# Substitutions in an antibody Fv against a UPF0223 family protein

The target is a UPF0223 family protein from Lapidilactobacillus. Its site is mostly helical, with a hydrophobic patch, polar and acidic side chains alongside, and a few loop residues.

Target sequence: MEHNYSYPLDPDWSTAEILLVMHLYNLVEVAYEHQVNVAEFRNVWHEYTYFYPAKMDQRRLDHEFNAVSGYSIYRVQQAVQKAAPNQKTITMK

Starting Fv: VH: EVKLEESGGGLVQPGGSMKLSCAASGFPFEYTVMDWVRQSPEKGLEWVAEIGTKYNDYATNYAESVKGRFTISRDDSRSVVYLQMNNLKPEDTGIYYCTGIYMVYWGQGTTLTVSS VL: DIVLTQSPASLAVSLGQRATISCRASESINGSIFTYLNWFQQKAGQPPKFLIYAASRLASGVPARFSGSGSGTDFSLIIHPVEEDDTAVYFCQQSNIGPTTFGGGTKLEIK

In silico complex, binder last:
């Protein structure tokens, strides 16, 4: 599955925030198209919620990413939360 | 304000050992993968080692040129990352930087010289 | 490991003119969403500073006279107009395939 969408990155974010969100987008895509590493996603999720603690900001980003990609950040996070303790990867349907 | 401050460099003879430290503040250190990168005139910038977080059991990776000789470690309660360097060689000479958050943040570097 | 070859090794440019720095990768480094080809600026006595990410996007606080372009194996950093503060060594860096690797650097001097 190929796409050339311009994913939403706010130029007012710091470079650290931008690169973190780029990593999160990549992991969400990988979760839908291949399989994502659970430990890596959990790590990035904690960094993400540190920089964006407000649920409204998280919902806005999820909505904007979904509009471009068709993928949901939130649904991947739910799947990771439900992963068995020894489960190393997740694939979204 | 993010700060990274390396220390512990100096002059050491071939075959010797040295331990570098990097004190960190101003970012979520315990959730951040940390790296060491070195710089020399001969090889330029060269990634040396990385250490993960509690979520991957502090998994480490090393450049082939330092495997078996260097050990990266971290102390999350003190927000410090370390690089233990053993069996040092002249080609290990350079400025050693610690970096964080996708190499956005760099310390000022600490200089290691391996020479007779 | 991906080898990044920069050219030229050094460059002298008159104030106000255009500087063009090339970075060639030994294999294509396109990612699925982003191309993880970055540019760093290093001034004498300082650590590298993030300049360009994703081949063409400016890091926070970087003036618009810097630009990046390219895809696959061929990438460029352009500085126009060149200012005295731009005296530095410039490195490309990839973090897409295997261990992170850096180009050999390009020294920019202002005439």
């Amino acid at each position: 599955m190929e796409h050339n969408y311009s994913y939403p990155l706010d130029p007012d974010w710091s470079t650290a925030e931008i690169l973190l969100v780029m990593h999160l987008y990549n992991l969400v895509e990988v979760a839908y198209e291949h399989q994502v590493n659970v430990a890596e996603f959990r790590n990035v999720w904690h960094e993400y919620t540190y920089f964006y603690p407000a649920k409204m900001d998280q919902r806005r980003l999820d909505h904007e990413f979904n509009a471009v990609s068709g993928y949901s950040i939130y649904r991947v996070q739910q799947a990771v939360q439900k992963a068995a303790p020894n489960q190393k990867t997740i694939t979204m349907k | 304000e993010v700060k990274l401050e390396e220390s512990g460099g100096g002059l050491v003879q071939p075959g010797g050992s040295m331990k570098l430290s990097c004190a960190a503040s101003g970012f979520p250190f315990e959730y951040t993968v940390m790296d060491w990168v070195r710089q020399s005139p001969e090889k330029g910038l060269e990634w040396v080692a990385e250490i993960g977080t509690k979520y991957n059991d502090y998994a480490t990776n090393y450049a082939e040129s330092v495997k078996g000789r260097f050990t990266i470690s971290r102390d999350d309660s003190r927000s410090v990352v370390y690089l233990q360097m053993n069996n040092l060689k002249p080609e290990d000479t350079g400025i050693y930087y610690c970096t964080g958050i996708y190499m956005v943040y760099w310390g000022q570097g600490t200089t290691l010289t391996v020479s007779s | 490991d991906i080898v990044l070859t920069q050219s030229p090794a050094s460059l002298a440019v008159s104030l106000g003119q255009r500087a063009t720095i090339s970075c060639r990768a030994s294999e294509s480094i396109n990612g699925s969403i982003f191309t993880y080809l970055n540019w760093f600026q290093q001034k004498a006595g300082q650590p590298p500073k993030f300049l360009i990410y994703a081949a063409s996007r400016l890091a926070s606080g970087v003036p618009a006279r810097f630009s990046g372009s390219g895809s696959g194996t061929d990438f460029s950093l352009i500085i126009h107009p060149v200012e005295e503060d731009d005296t530095a060594v410039y490195f490309c860096q990839q973090s897409n395939i295997g261990p992170t690797t850096f180009g050999g650097g390009t020294k920019l001097e202002i005439k």

All structures and binding effects here come from computational prediction, not measurement. Numbering runs sequentially along each chain, without an antibody scheme, and residues with no heavy-chain or light-chain label belong to the target. Each mutant is built on and compared with the template, the best design so far.

## Heavy-chain Tyr31→Phe and light-chain Ser60→Gly

The tyrosine rests against His46 and hydrogen-bonds through its backbone to Asn43; the serine touches Ser14 and makes a backbone bond to Thr15. Predicted binding resembles the template's, so the template stays. Phenylalanine keeps only the His46 contact and glycine only the Thr15 bond, suggesting that neither hydroxyl is essential.

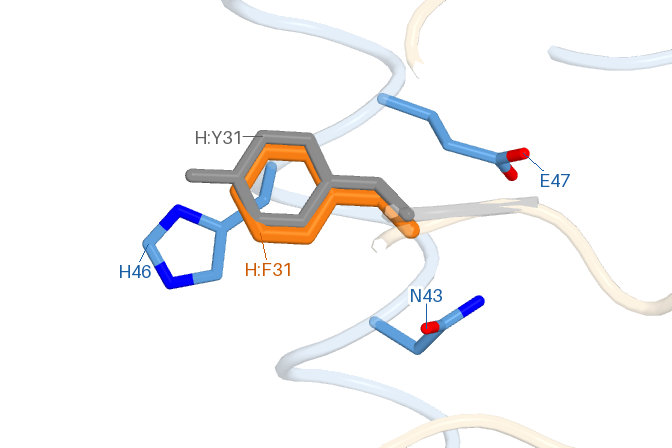
Heavy-chain Tyr31→Phe, with the old side chain gray, the new one orange, and the target's Asn43, His46 and Glu47 blue. The close-ups each come from a single predicted structure, whose polar contacts are dashed; some don't hold up in repeat predictions, and the text doesn't count them.

## Heavy-chain Tyr102→Ser and Tyr105→Ile

Both sit in CDR-H3. The first tyrosine lies against Leu19, Leu20 and His23 and hydrogen-bonds to His23 and Glu47; the second touches Ala16. This mutant's computed binding is far weaker, and it cannot be reliably placed on the target. Losing two rings probably strips away hydrophobic contact, though their effects are not separated here.

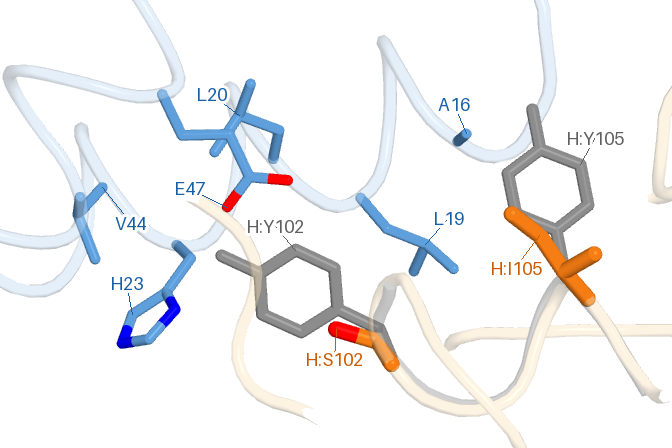
Heavy-chain Tyr102→Ser and Tyr105→Ile near Ala16, Leu19, Leu20 and His23.

## Heavy-chain Pro28→Arg and Asn56→Leu

The CDR-H1 proline contacts Tyr50 and Phe51, while the CDR-H2 asparagine only grazes Ala39. Given these substitutions, the model expects improved binding, and the mutant becomes the template. Arginine keeps Tyr50 and forms a salt bridge with Glu47, which loses its hydrogen bond to heavy-chain Thr32. Leucine settles against Ala39 and Glu40. Charge pairing and added packing could both contribute.

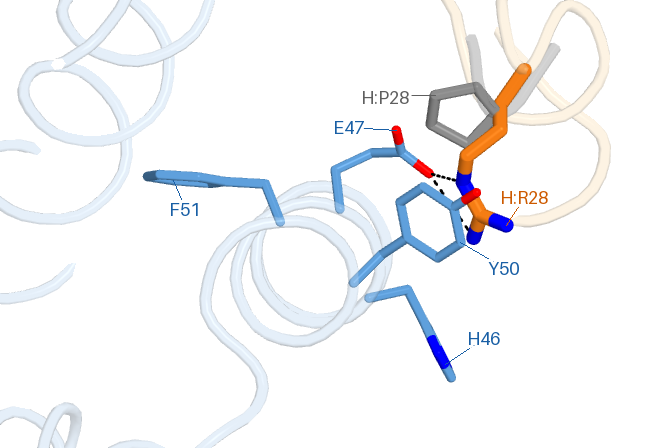
Heavy-chain Pro28→Arg beside Glu47, Tyr50 and Phe51.

## Heavy-chain Tyr102→Phe and Val104→Leu

The tyrosine covers Leu19, Leu20 and His23, hydrogen-bonding to the histidine; the nearby valine meets Thr15 and Ala16. Predicted binding trails the template's by a wide margin. Leucine adds Leu19, but phenylalanine loses Leu20 and the His23 bond. The missing hydroxyl is the likelier cause, although the pair cannot establish that.

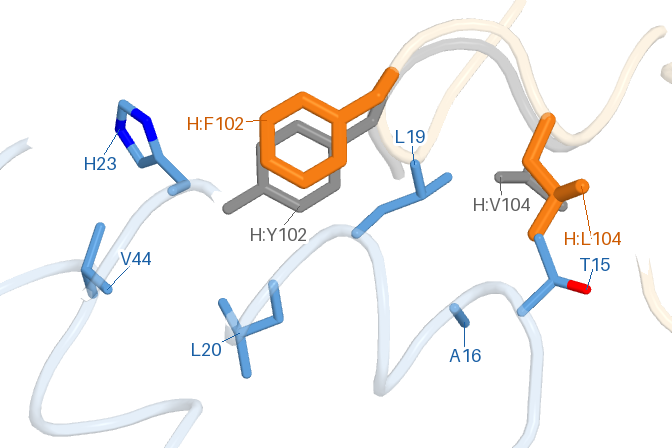
Heavy-chain Tyr102→Phe and Val104→Leu near Thr15, Ala16, Leu19 and His23.

## Light-chain Gly31→Asn

This CDR-L1 glycine has no lasting contact with the target. The mutant's modelled binding is much weaker. Asparagine makes no stable contact either, but the Fv shifts, breaking the Glu47 salt bridge and separating light-chain Ile33 from Tyr25. Glycine allows backbone shapes that other residues find costly, and the loop may depend on one.

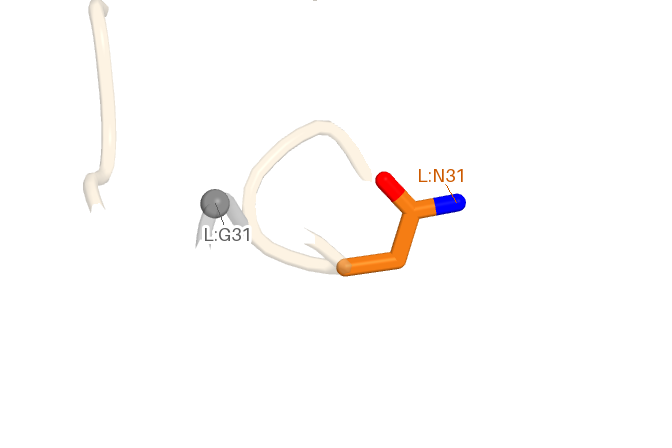
Light-chain Gly31→Asn, with the old binder laid onto the new pose and no target residue close enough to draw.

## Light-chain Phe34→Asn and Ser56→Thr

The CDR-L1 phenylalanine nestles among Tyr7, Leu9, Met22 and Tyr25; the CDR-L2 serine brushes Asn4. With both replaced, expected binding is greatly diminished. Asparagine retains only Tyr7 and Met22, threonine has no consistent partner, and the Glu47 salt bridge goes. A small polar amide probably suits this hydrophobic pocket poorly, though threonine may share the blame.

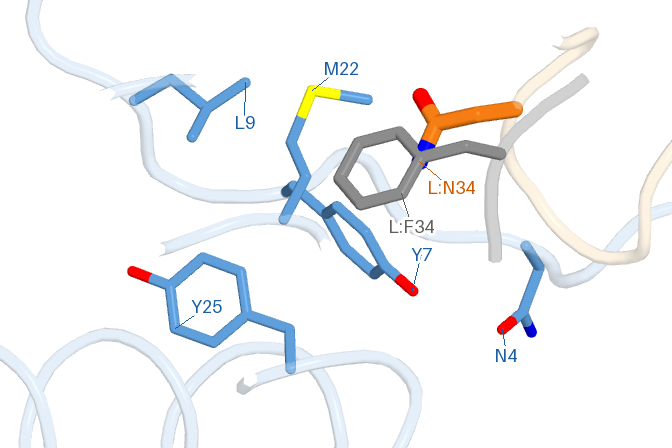
Light-chain Phe34→Asn among Tyr7, Leu9, Met22 and Tyr25.

## Heavy-chain Arg28→Trp and light-chain Gly31→Asn

The arginine pairs with Glu47 and touches Tyr50, while the glycine has no regular partner. Predicted binding falls far behind the template's. Tryptophan, being uncharged, keeps only Tyr50, and CDR-L1 loses packing against Leu9, Tyr25 and Glu29. Because the glycine substitution causes a large drop alone, this says little about tryptophan.

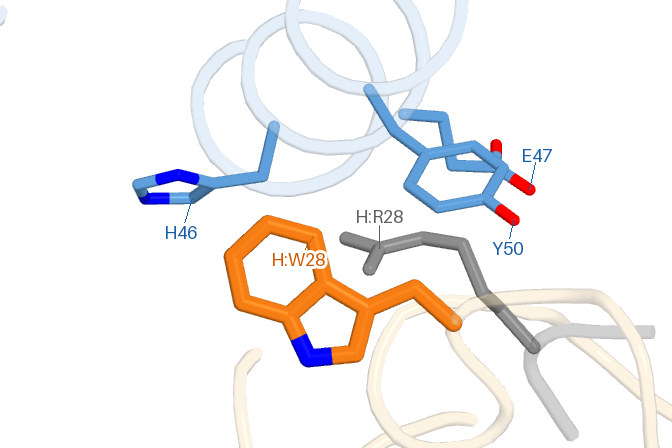
Heavy-chain Arg28→Trp beside His46, Glu47 and Tyr50.

## Heavy-chain Val104→Leu and light-chain Arg57→Met

The valine contacts Thr15 and Ala16. The CDR-L2 arginine lies along Tyr5 and Leu9 and hydrogen-bonds to the Asn4 backbone. Computed binding is stronger, making this the new template. Leucine extends to Leu19 and methionine keeps Leu9, so either may improve the hydrophobic fit. Leucine's presence here also points to heavy-chain Tyr102→Phe as the problem in their earlier pairing.

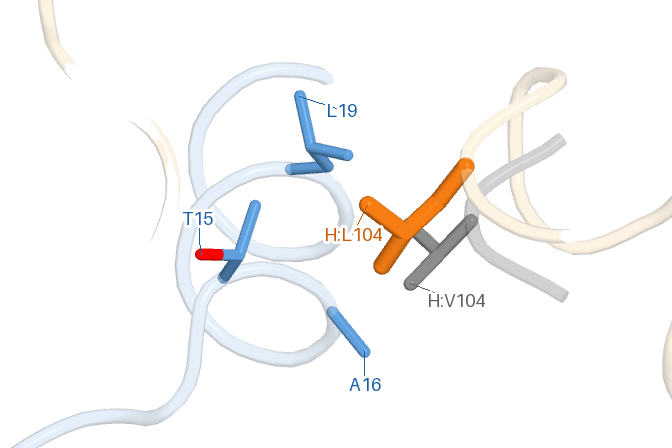
Heavy-chain Val104→Leu beside Thr15, Ala16 and Leu19.

## Heavy-chain Tyr102→Ser

The tyrosine still spans Leu19, Leu20 and His23, with its hydrogen bond to His23. Given serine alone, the model expects sharply diminished binding and finds no dependable placement. Serine has a hydroxyl but lacks the ring, which probably both covers the leucines and holds the hydroxyl within reach of the histidine.

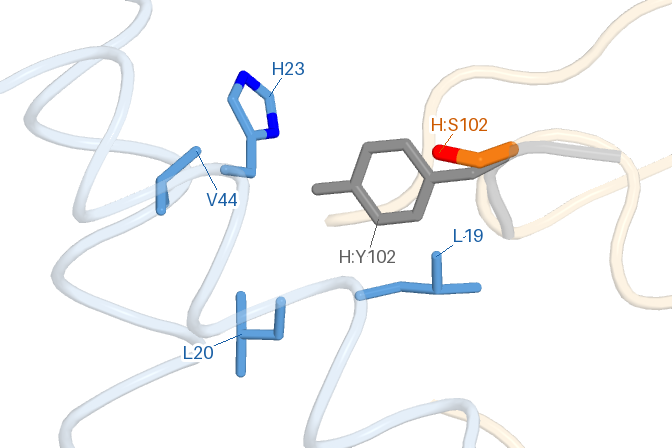
Heavy-chain Tyr102→Ser near Leu19, Leu20 and His23.

## Heavy-chain Tyr31→Ile

This tyrosine now contacts Glu47 as well as His46, and its backbone bonds to Asn43. The mutant's predicted binding trails the template's. Isoleucine touches Glu47 and Tyr50 instead, and heavy-chain Arg28 loses its salt bridge. Since phenylalanine was tolerated earlier, even without the Asn43 bond, a flat ring may be what matters.

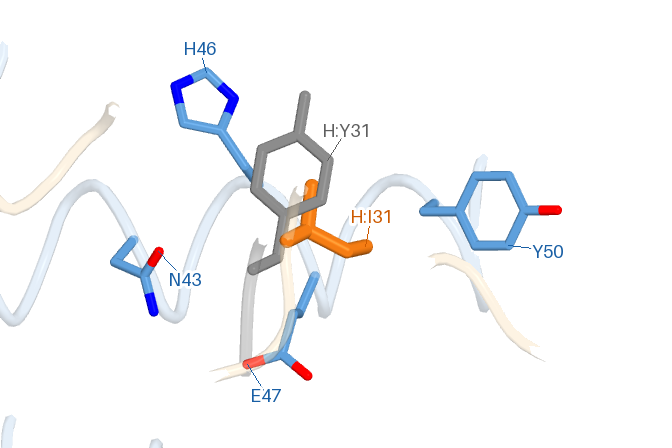
Heavy-chain Tyr31→Ile among Asn43, His46, Glu47 and Tyr50.

## Heavy-chain Arg28→Lys and Leu56→Met

In this template the arginine hydrogen-bonds to His46 besides engaging Glu47 and Tyr50; the leucine meets Ala39 and Glu40. Modelled binding is weaker. Lysine touches only Tyr50, and methionine trades Glu40 for Asn43. Positive charge alone evidently does not secure the salt bridge, perhaps for want of arginine's broad guanidinium group, but either substitution could cause the decline.

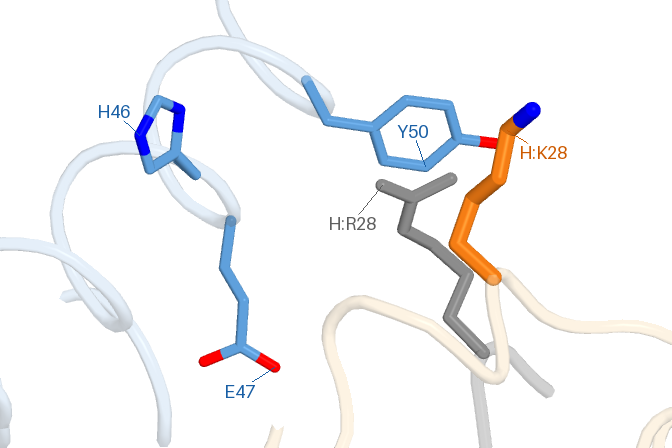
Heavy-chain Arg28→Lys beside His46, Glu47 and Tyr50.

## Heavy-chain Arg28→Pro

Restoring the starting proline removes the side chain that engages His46, Glu47 and Tyr50. Expected binding is diminished. Proline returns to Tyr50 and Phe51, and heavy-chain Tyr102 regains a hydrogen bond to Glu47, apparently without making up for the salt bridge. This single substitution shows that arginine contributes in its own right.

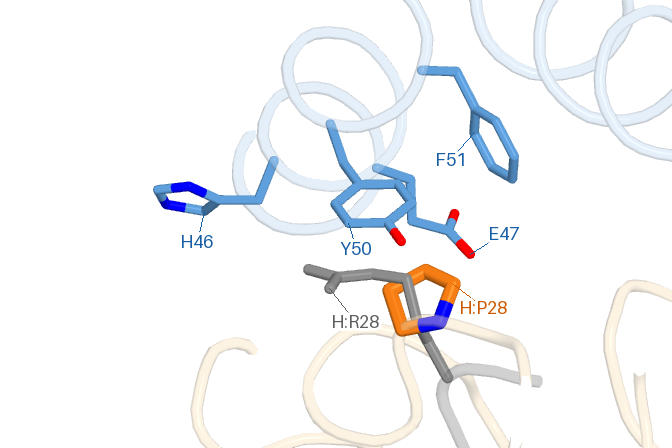
Heavy-chain Arg28→Pro near His46, Glu47, Tyr50 and Phe51.

## Heavy-chain Tyr31→Leu and Leu104→Val

The tyrosine contacts Asn43, His46 and Glu47, and the leucine covers Thr15, Ala16 and Leu19. Predicted binding falls short of the template's. The new leucine keeps His46 and Glu47, valine reaches only Thr15, and heavy-chain Arg28 lets go of His46 and Glu47. Both the missing ring and the shorter CDR-H3 side chain are plausible causes.

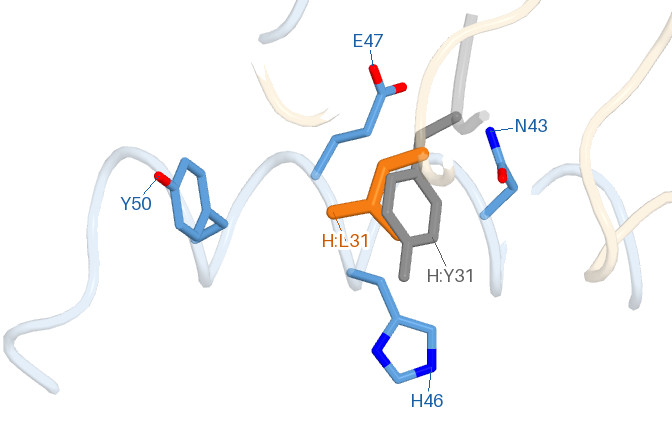
Heavy-chain Tyr31→Leu among Asn43, His46, Glu47 and Tyr50.

## Heavy-chain Tyr102→Leu and light-chain Tyr36→Ile

The heavy-chain tyrosine engages Leu19, Leu20 and His23; the CDR-L1 tyrosine lies against Met22 and hydrogen-bonds to its backbone. Computed binding is far weaker. Leucine holds only Leu19, while isoleucine skims Asn26 and nearby CDR-L1 backbone gains bonds to Asn26 and Glu29. Earlier replacements of heavy-chain Tyr102 make its loss the main suspect.

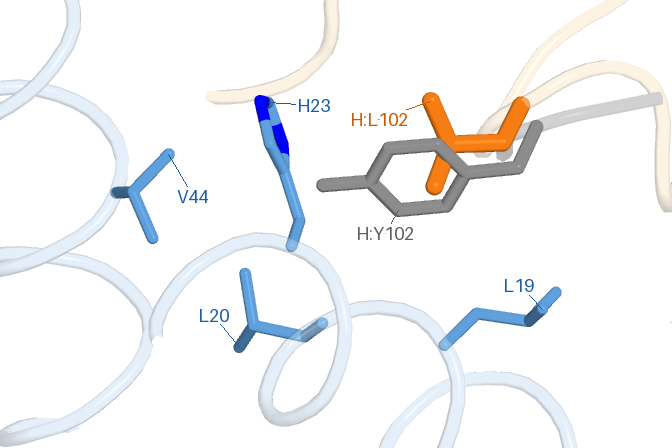
Heavy-chain Tyr102→Leu near Leu19, Leu20 and His23.

## Light-chain Phe34→Trp

The phenylalanine occupies the pocket of Tyr7, Leu9, Met22 and Tyr25. With tryptophan, the model expects reduced binding. The larger ring touches only Met22, and neighboring light-chain Ile33 loses Tyr7, Tyr25 and Phe65. The pocket probably cannot accommodate the extra bulk.

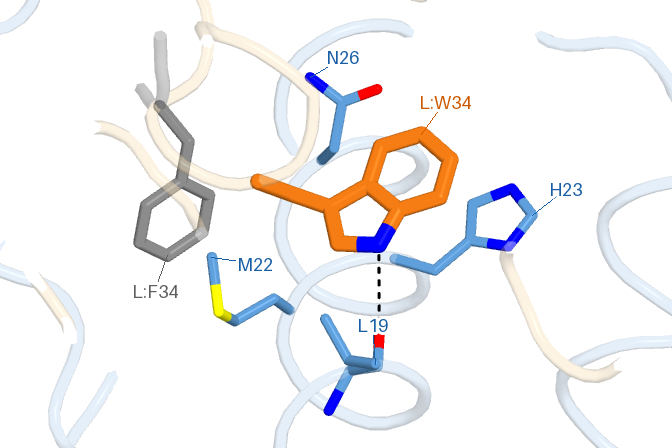
Light-chain Phe34→Trp near Leu19, Met22, His23 and Asn26, with the old binder laid onto the new pose.

## Heavy-chain Leu56→Pro and Leu104→Lys

The first leucine rests on Ala39 and Glu40, the second on Thr15, Ala16 and Leu19. Predicted binding lags far behind the template's, and no trustworthy complex emerges. Proline may distort CDR-H2, and lysine would bring charge to a largely nonpolar patch; either could be responsible.

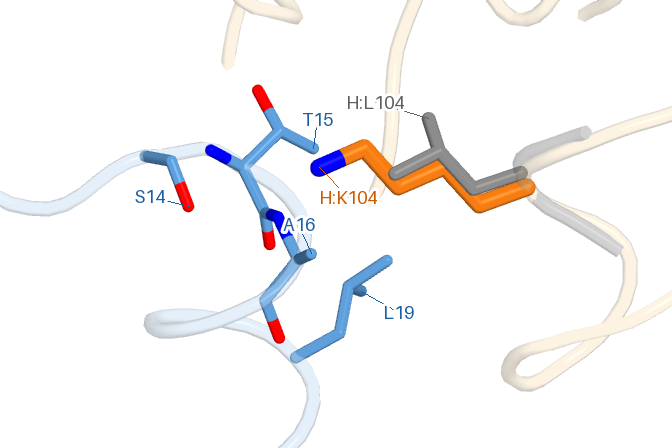
Heavy-chain Leu104→Lys near Thr15, Ala16 and Leu19, with the mutant laid onto the earlier design's pose.

## Light-chain Tyr36→Val

This tyrosine touches Met22 and hydrogen-bonds to its backbone. Modelled binding is stronger, and the substitution is kept. Valine itself only brushes Asn26, but light-chain Ile33 gains backbone bonds to Asn26 and Glu29 and reaches Tyr71, while light-chain Ser32 gives up its Glu29 bond. A smaller side chain seems to let CDR-L1 reseat, consistent with the similar backbone bonds seen when isoleucine occupied this position.

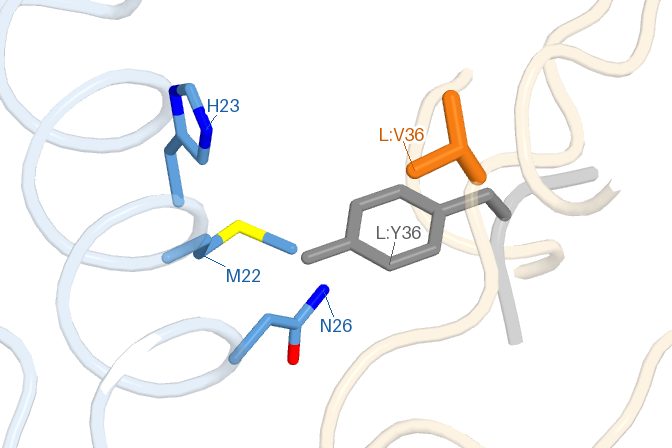
Light-chain Tyr36→Val near Met22, His23 and Asn26.

## The resulting design

That mutant is the best overall, carrying heavy-chain Pro28→Arg, Asn56→Leu and Val104→Leu with light-chain Tyr36→Val and Arg57→Met. Its interface is confidently modelled, and its predicted binding is far stronger than the starting Fv's.

Final Fv: VH: EVKLEESGGGLVQPGGSMKLSCAASGFRFEYTVMDWVRQSPEKGLEWVAEIGTKYLDYATNYAESVKGRFTISRDDSRSVVYLQMNNLKPEDTGIYYCTGIYMLYWGQGTTLTVSS VL: DIVLTQSPASLAVSLGQRATISCRASESINGSIFTVLNWFQQKAGQPPKFLIYAASMLASGVPARFSGSGSGTDFSLIIHPVEEDDTAVYFCQQSNIGPTTFGGGTKLEIK

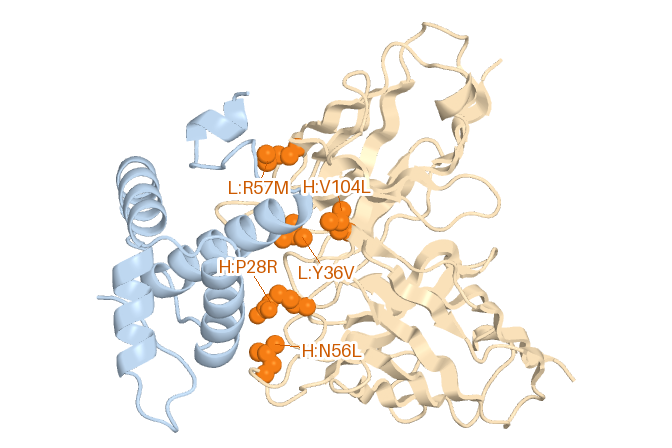
The final complex, with the target pale blue, the binder pale orange, and side chains that differ from the start as orange spheres.

## What this target wants from a binder

The predictions favor two aromatic anchors: heavy-chain Tyr102, covering Leu19 and Leu20 while hydrogen-bonding to His23, and light-chain Phe34, fitting among Tyr7, Leu9, Met22 and Tyr25. Near His46 and Glu47, they favor heavy-chain Arg28 for its salt bridge and an aromatic ring at heavy-chain position 31. In light-chain CDR-L1, they favor glycine at 31 and the compact valine at 36, which appears to help the loop backbone meet Asn26 and Glu29. Nonpolar side chains at heavy-chain positions 56 and 104 and light-chain position 57 also appear suitable, though none was tested alone.

The predictions argue against replacing either anchor, even with another aromatic residue, against trading the heavy-chain Tyr31 ring for an aliphatic side chain, and against asparagine in place of light-chain Gly31. With less certainty, they also discourage proline at heavy-chain position 56 and a charge at heavy-chain position 104.